The starting design was a nanobody (VHH) of 118 residues, modelled against a tetracyclin repressor-like C-terminal domain-containing protein from Kribbella. It sat on a mostly helical surface, touching it with all three CDR loops.

Target sequence: MTPDHPTDQNAVRNLDSPRQLADWAQTLVAHHKRQLASPAPSPRPAGIDDSSSASLHRTWDDLSAGFVSLQHKNLLVDGADPAVLATAFMAALQGGYLLSAIARHTGPLEIAVEMALRQVARSLTDEPPRPHDRSHR

Starting design: QVQLVETGGGLVQAGGSLRLSCATSGFTFDRYDSGWYRQAPGKERELVASISFSGSINYADSVKGRFTISRDNAKNTISLEMNSLKPDDTAVYYCNIKDILDERGQNWGQGTQVTVSS

Computed backbone of the complex, before any changes:
């Protein structure tokens, strides 16, 4: 058994759809919920050690690449900037983690994820599919 | 394929209670807004209660304090507990889910009739 396996951070570098971003964000919430339920001897607040900083840079880069991927697929409106979207999303995640650590539950992170996803939705192209997956239209 | 099935409607005396349930399949709640709407004859469909993606709850003013919405992600159900029912609550009640990233991803059930007699 490999004690260290890669995180799912690469899951957002090549986004095929905005749905994949939402799924990835929910894995973060689920993971954090497990962390807060764990009786670890000294859980640390997010973003306060050097390994956390390196992990934050990787996540930020991955998000940037993911939004560029959506842009290349014509899923972002012409005025959208992938770097701005990634930075805003990352800021929401960090604020959500910080407040969830203070509150000792994932509610603040869930709110931050919801807000971030709604903001992303405003930058998505208005494609004319029907109310559900209607590729056969 | 997303499917929504409402149950729990029926005829009840004023002051009584009902519990509506919406069984959902083909998706997870972790990325959808969920809610209950109602439509009385000759009226437009109106929001009764909603739960956002993150769990924030809103109620129509006319039902606050009497109705309680809940969501069980493990069972994929959305419930509406209705207490102190009034004849004005008579309507067809619809379960609704809406993709947070695609407003056109909104899905409706077929509805369940609630009739409150005086």
């Amino acid at each position: 058994m490999t004690p260290d396996h890669p995180t799912d951070q690469n899951a957002v570098r090549n986004l095929d759809s905005p749905r994949q971003l939402a799924d990835w964000a929910q894995t973060l919430v689920a993971h954090h919920k497990r962390q807060l339920a764990s009786p670890a001897p000294s859980p640390r607040p997010a973003g306060i050690d050097d390994s956390s900083s390196a992990s934050l840079h990787r996540t930020w880069d991955d998000l940037s690449a993911g939004f560029v991927s959506l842009q290349h697929k014509n899923l972002l409106v012409d005025g959208a900037d992938p770097a701005v979207l990634a930075t805003a999303f990352m800021a929401a995640l960090q604020g959500g983690y910080l407040l969830s650590a203070i509150a000792r539950h994932t509610g603040p992170l869930e709110i931050a994820v919801e807000m971030a996803l709604r903001q992303v939705a405003r930058s998505l192209t208005d494609e004319p599919p029907r109310p559900h997956d209607r590729s056969h239209r | 394929q997303v499917q929504l099935v409402e149950t729990g409607g029926g005829l009840v005396q004023a002051g009584g209670s009902l519990r509506l349930s919406c069984a959902t399949s083909g998706f997870t709640f972790d990325r959808y807004d969920s809610g209950w709407y109602r439509q009385a004859p000759g009226k437009e469909r109106e929001l009764v209660a909603s739960i956002s993606f993150s769990g924030s709850i809103n109620y129509a003013d006319s039902v606050k304090g009497r109705f309680t919405i809940s969501r069980d992600n493990a069972k994929n159900t959305i419930s509406l507990e209705m207490n102190s029912l009034k004849p004005d609550d008579t309507a067809v009640y619809y379960c609704n889910i809406k993709d947070i990233l695609d407003e056109r991803g909104q899905n409706w059930g077929q509805g369940t009739q609630v009739t409150v007699s005086s």

Numbering is sequential along each chain, not an antibody scheme. Every structure and binding effect described here was computed, and none was measured.

In CDR1, Asp30 and Arg31 lay against the target's Gln26 and Arg19 respectively, and Asp33 formed a salt bridge with its Arg118. In CDR2, Ser52 and Ser54 hydrogen-bonded to the target's Glu114, with Phe53 packed alongside. From CDR3, Ile100 rested on the target's Arg118, Leu101 met its Pro18, Leu117 and Ala121, and Arg104 reached its Glu127.

The first variant, D33G/S52D, changed the aspartate paired with the target's Arg118 and a serine bonded to its Glu114. Predicted binding was far weaker, with no reliable pose. Glycine cannot form the salt bridge, and aspartate at 52 would face another acid, so either swap could have been responsible.

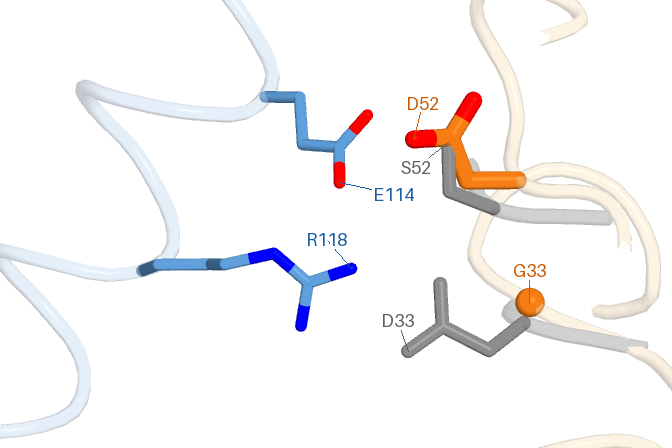
S52D and D33G overlaid on the earlier pose, with old side chains in gray, new ones in orange and the target's Glu114 and Arg118 in blue. In every panel, a dashed line is a polar contact in that particular model; a bond that most other predictions lack is treated as absent in the text.

R31I/S52T replaced the arginine lying against the target's Arg19 and the same Glu114-bonded serine. This pair strengthened predicted binding and became the working design. Ile31 packed against the target's Gln26, Thr52 kept the hydrogen bond, and Ile100 gained contact with the target's Leu117. Relief of the repulsion between arginines is a plausible reason, though neither swap was tried alone.

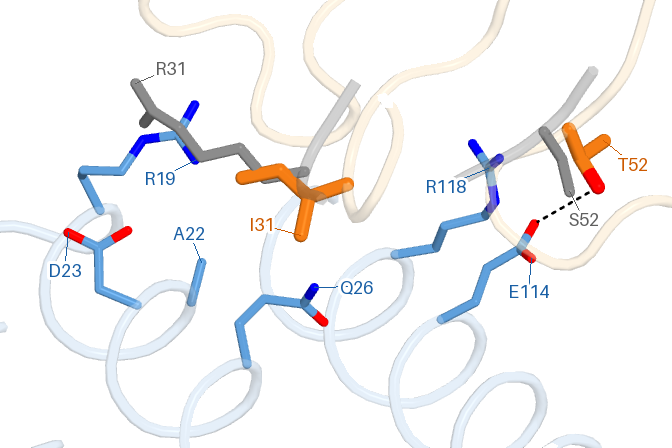
R31I and S52T with the target's Arg19, Ala22, Asp23, Gln26, Glu114 and Arg118.

D30P put proline in place of the aspartate resting on the target's Gln26. Predicted binding fell sharply, and the model could not settle on a placement. Proline restricts the backbone, which may not have suited the loop as it then stood.

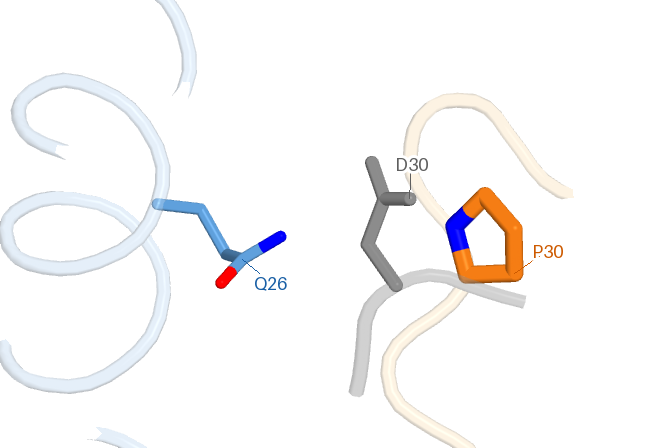
D30P overlaid on the earlier pose, beside the target's Gln26.

In D33E/T52R/E103R, the old Asp33 paired with the target's Arg118, Thr52 bonded to its Glu114, and Glu103 had no lasting contact. The variant was predicted to bind much more weakly and had no dependable pose. Arginine at 52 would complement Glu114 in charge, but may be too long for a place that suited a small hydroxyl side chain. The other swaps could also have contributed.

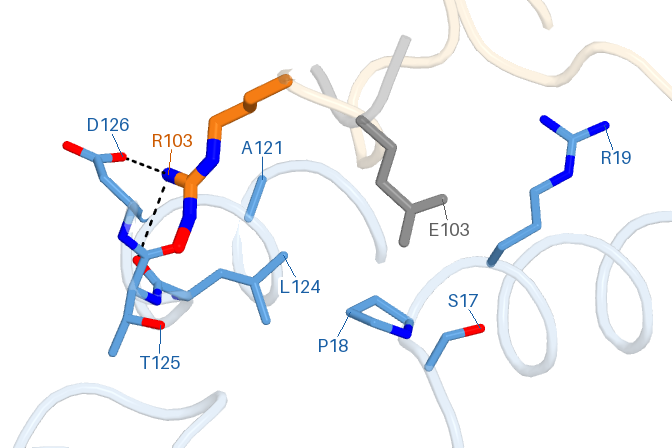
E103R with the target's Ser17, Pro18, Arg19, Ala121, Leu124, Thr125 and Asp126.

D30L/I31D/S54N altered two residues touching the target's Gln26, plus the serine that bonded to its Glu114 and packed on its Ile111. Predicted binding was much weaker, and no convincing complex emerged. A charge in place of Ile31 or extra bulk at 54 might have disturbed the packing.

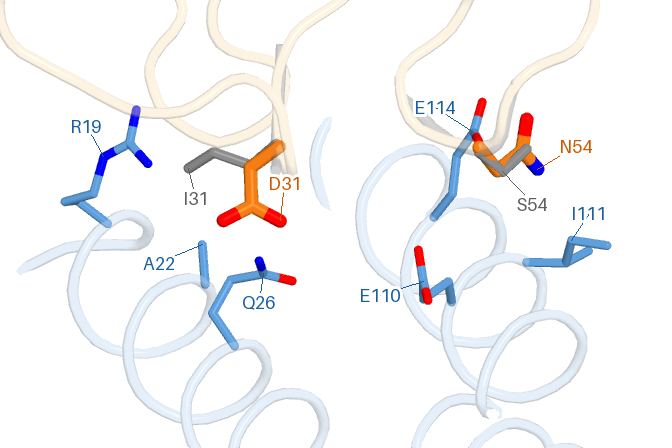
I31D and S54N overlaid on the earlier pose, with the target's Arg19, Ala22, Gln26, Glu110, Ile111 and Glu114.

L101W enlarged the CDR3 leucine, which in the working design touched the target's Pro18 and Arg19. This one swap greatly weakened predicted binding and left the pose uncertain. The indole ring was probably too large for the space that leucine occupied.

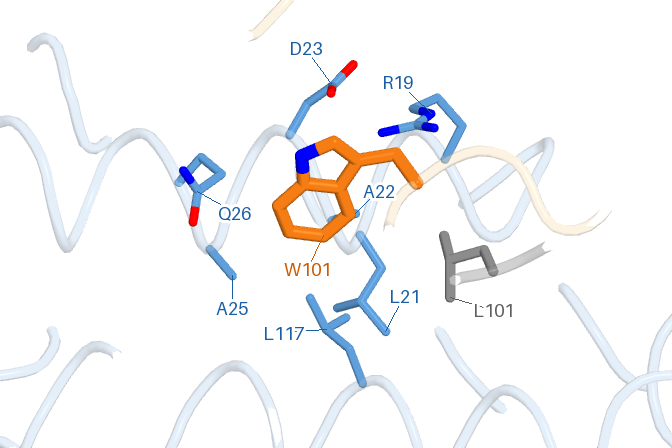
L101W overlaid on the earlier pose, among the target's Arg19, Leu21, Ala22, Asp23, Ala25, Gln26 and Leu117.

T52I/R104G changed the threonine bonded to the target's Glu114 and an arginine that by then had no stable contact. The result was far weaker predicted binding, without a trustworthy pose. Isoleucine is branched like threonine but lacks the hydroxyl, so a lost hydrogen bond is a likely cause. Glycine may also have loosened CDR3.

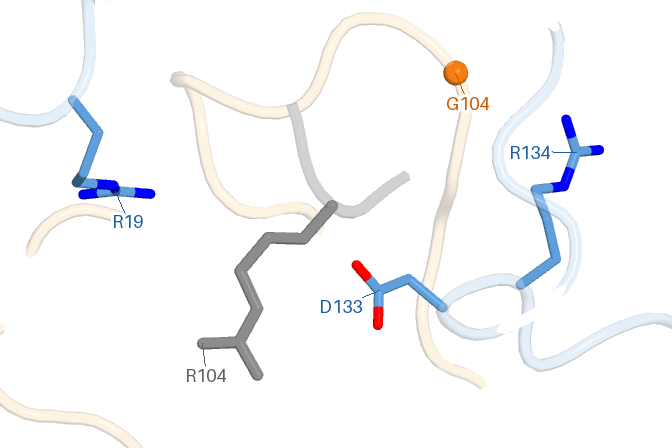
R104G overlaid on the earlier pose, with the target's Arg19, Asp133 and Arg134.

D30Y/S54K placed larger side chains where Asp30 met the target's Gln26 and Ser54 met its Ile111 and Glu114. Predicted binding was about unchanged, and the working design stayed as it was. The binder shifted, however: Tyr30 made a backbone hydrogen bond with the target's Arg118, Lys54 lay against its like-charged Arg122, and Phe29 packed on its Val113, Glu114 and Leu117. Ile31 left the target's Gln26, and Asp33 lost both its salt bridge and its unfavorable closeness to the target's Glu114. Gains and losses apparently cancelled.

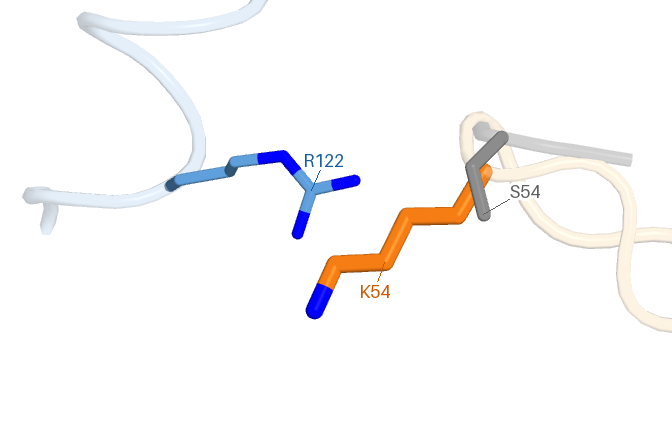
S54K near the target's Arg122, with the earlier binder laid onto the new pose.

D30F/L101P/R104V replaced the aspartate on the target's Gln26, the leucine on its Pro18 and Arg19, and the unengaged Arg104. Predicted binding dropped steeply, with no credible placement. Proline at 101 could have both bent CDR3 and removed leucine's packing, but its effect was not isolated.

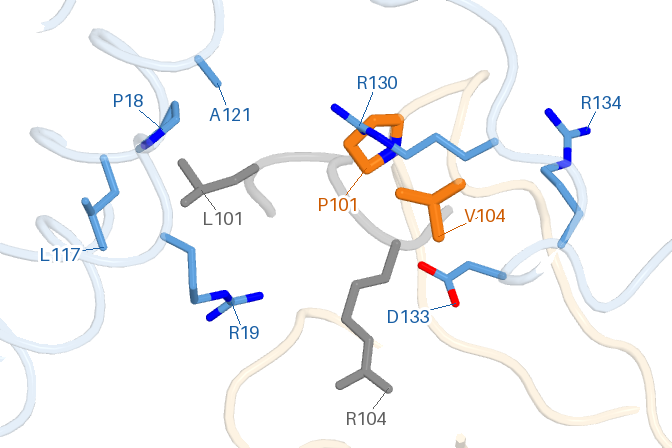
L101P and R104V overlaid on the earlier pose, with the target's Pro18, Arg19, Leu117, Ala121, Arg130, Asp133 and Arg134.

F29S/D30P/S54A changed Phe29, which had no steady contact, Asp30 on the target's Gln26, and Ser54 on its Ile111 and Glu114. Predicted binding grew stronger, and all three swaps were carried forward. Pro30 lay along the target's Arg19, Ala22, Asp23 and Gln26, while Ser29 grazed that Arg19 and Thr28 hydrogen-bonded to it. Ala54 packed on the target's Glu110, Ile111 and Glu114 and kept the backbone hydrogen bond, so a hydroxyl seemed dispensable there. Since D30P alone had been so damaging, proline evidently depended on its companions, perhaps because a smaller residue 29 let the loop settle differently.

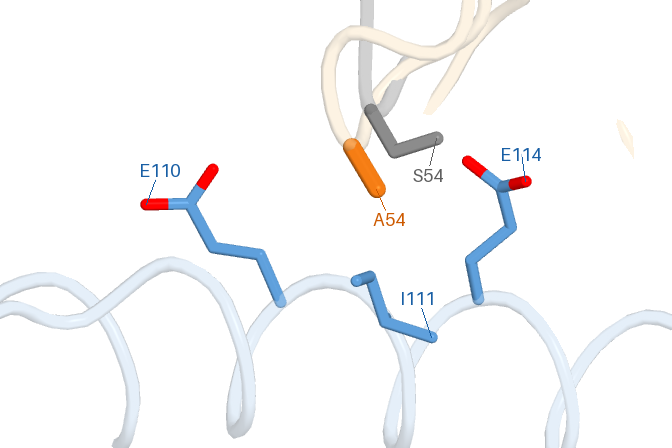
S54A with the target's Glu110, Ile111 and Glu114.

I31M lengthened the side chain now sitting on the target's Ala22 and Leu117. The variant was weaker in predicted binding. Met31 reached the target's Ala25, Gln26, Val113 and Leu117, but Thr28 lost its side-chain hydrogen bond to the target's Arg19, and Pro30 lost its packing there. The longer residue may have displaced the rest of CDR1.

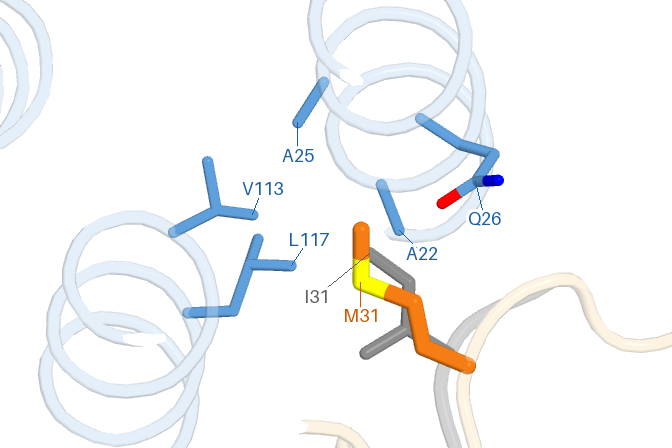
I31M among the target's Ala22, Ala25, Gln26, Val113 and Leu117.

D33W/R104Y put aromatic rings in place of the aspartate paired with the target's Arg118 and the arginine that brushed its Asp126. Much weaker predicted binding followed, and the pose was unresolved. Tryptophan would remove the salt bridge and add considerable bulk, the more likely cause given how little Arg104 touched.

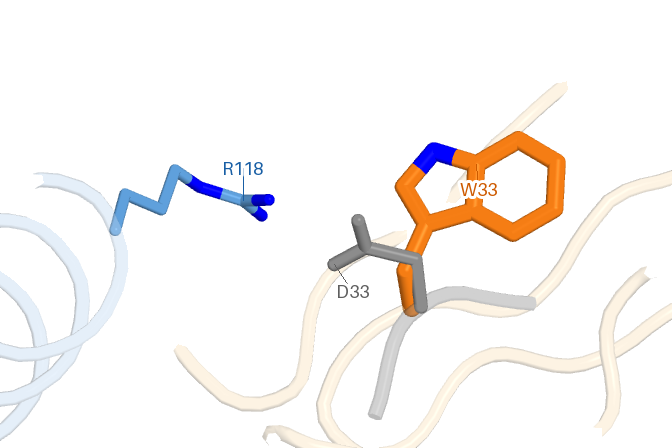
D33W overlaid on the earlier pose, beside the target's Arg118.

F53Y/R104H changed that same arginine and Phe53, which packed on the target's Glu110 and bonded through its backbone to Glu114. Predicted binding was stronger, making this the working design. Tyr53 kept those contacts and added packing and a hydrogen bond with the target's Gln26, while His104 hydrogen-bonded to the backbone of the target's Asp126. Either new polar contact may have helped.

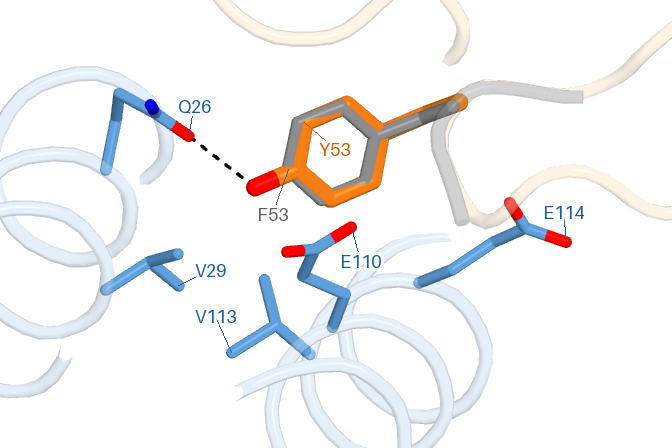
F53Y with the target's Gln26, Val29, Glu110, Val113 and Glu114.

P30D/T52S/Y53F restored three starting residues, replacing the proline along the target's Arg19 to Gln26 stretch, the threonine bonded to its Glu114 and the tyrosine bonded to its Gln26. Together they weakened predicted binding. Ser52 still bonded to the target's Glu114 and Asp30 bonded to its Gln26, but proline's broad packing was gone and Phe53 no longer reached Gln26. Those losses probably mattered more than threonine's methyl group.

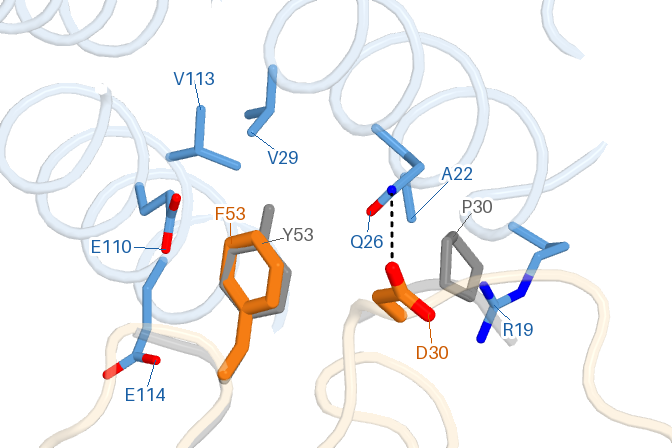
Y53F and P30D with the target's Arg19, Ala22, Gln26, Val29, Glu110, Val113 and Glu114.

I57T changed a CDR2 isoleucine with no persistent target contact. Predicted binding came out stronger, and the swap joined the working design. Thr57 made no steady contact either, so the interface does not explain the gain.

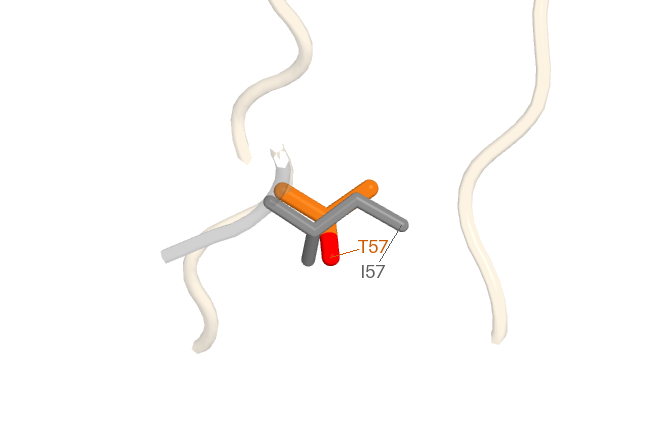
I57T, with no target residue close enough to be drawn.

D33G/A54P replaced the salt-bridge partner of the target's Arg118 and the alanine nestled against its Glu110, Ile111 and Glu114. Predicted binding became far weaker, with no well-defined pose. Besides the loss of the charge pair, proline has no backbone NH to donate to Glu114, so both swaps were plausible causes.

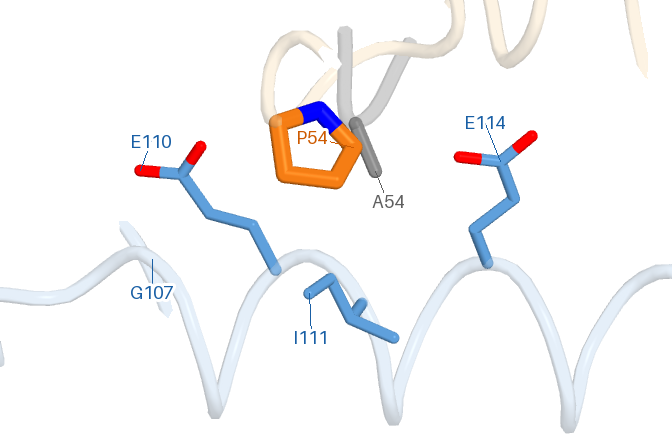
A54P with the target's Gly107, Glu110, Ile111 and Glu114.

S29N/I31V changed Ser29, by then hydrogen-bonded to the target's Arg19 and Asp23, and Ile31, which packed on its Ala22, Gln26 and Leu117 and made a backbone bond with Arg19. The pair gave weaker predicted binding. Asn29 held on to the target's Asp23 and Gln26 but not Arg19, and Val31 touched only Gln26. Thr28 and His104 also lost their bonds to the target's Asp23 and Asp126 respectively. Valine may have been too short to reach the nonpolar surface, though asparagine could share the blame.

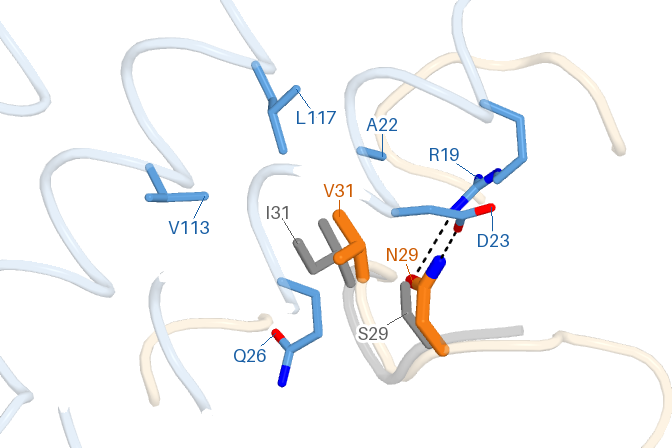
I31V and S29N with the target's Arg19, Ala22, Asp23, Gln26, Val113 and Leu117.

The best design overall was the one reached with I57T, carrying F29S/D30P/R31I/S52T/F53Y/S54A/I57T/R104H. Its predicted binding was far stronger than the start's, and its interface was modelled with confidence.

Final design: QVQLVETGGGLVQAGGSLRLSCATSGFTSPIYDSGWYRQAPGKERELVASITYAGSTNYADSVKGRFTISRDNAKNTISLEMNSLKPDDTAVYYCNIKDILDEHGQNWGQGTQVTVSS

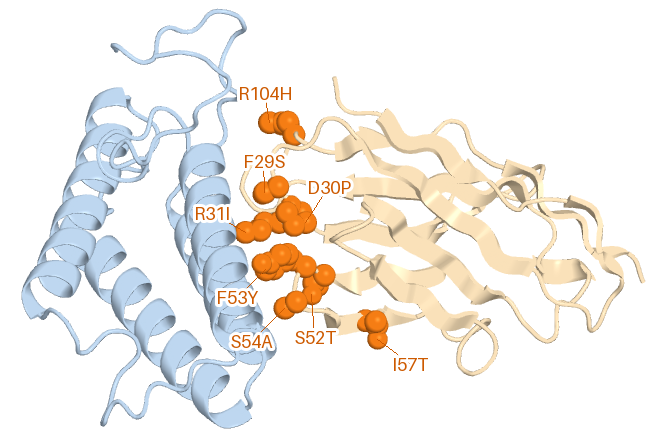
The whole final complex, with the target in pale blue, the binder in pale orange and side chains that differ from the start as orange spheres.

On the target's Arg19 to Gln26 stretch, the predictions favored a CDR1 with small hydrogen-bonding residues at 28 and 29, and proline at 30 only in the company of Ser29 and Ala54. Isoleucine suited 31, reaching the target's Ala22 and Leu117, while longer, shorter or charged residues appeared in designs predicted to be weaker. Around the target's Glu114, they favored a small hydroxyl side chain at 52, tyrosine at 53 to reach the target's Gln26, and a small residue with a free backbone NH at 54.

They also favored keeping Asp33 opposite the target's Arg118, although it was never swapped alone. In CDR3, the best model had Asp99 paired with the target's Arg19, Ile100 on its Arg118, Leu101 against its Pro18, Leu117, Ala121 and Leu124, and His104 at its Asp126 and Pro128. The changes the predictions argued against were added bulk at 33 or 101, loss of the hydroxyl at 52, and proline at 54 or 101, though of these only L101W was tested in isolation.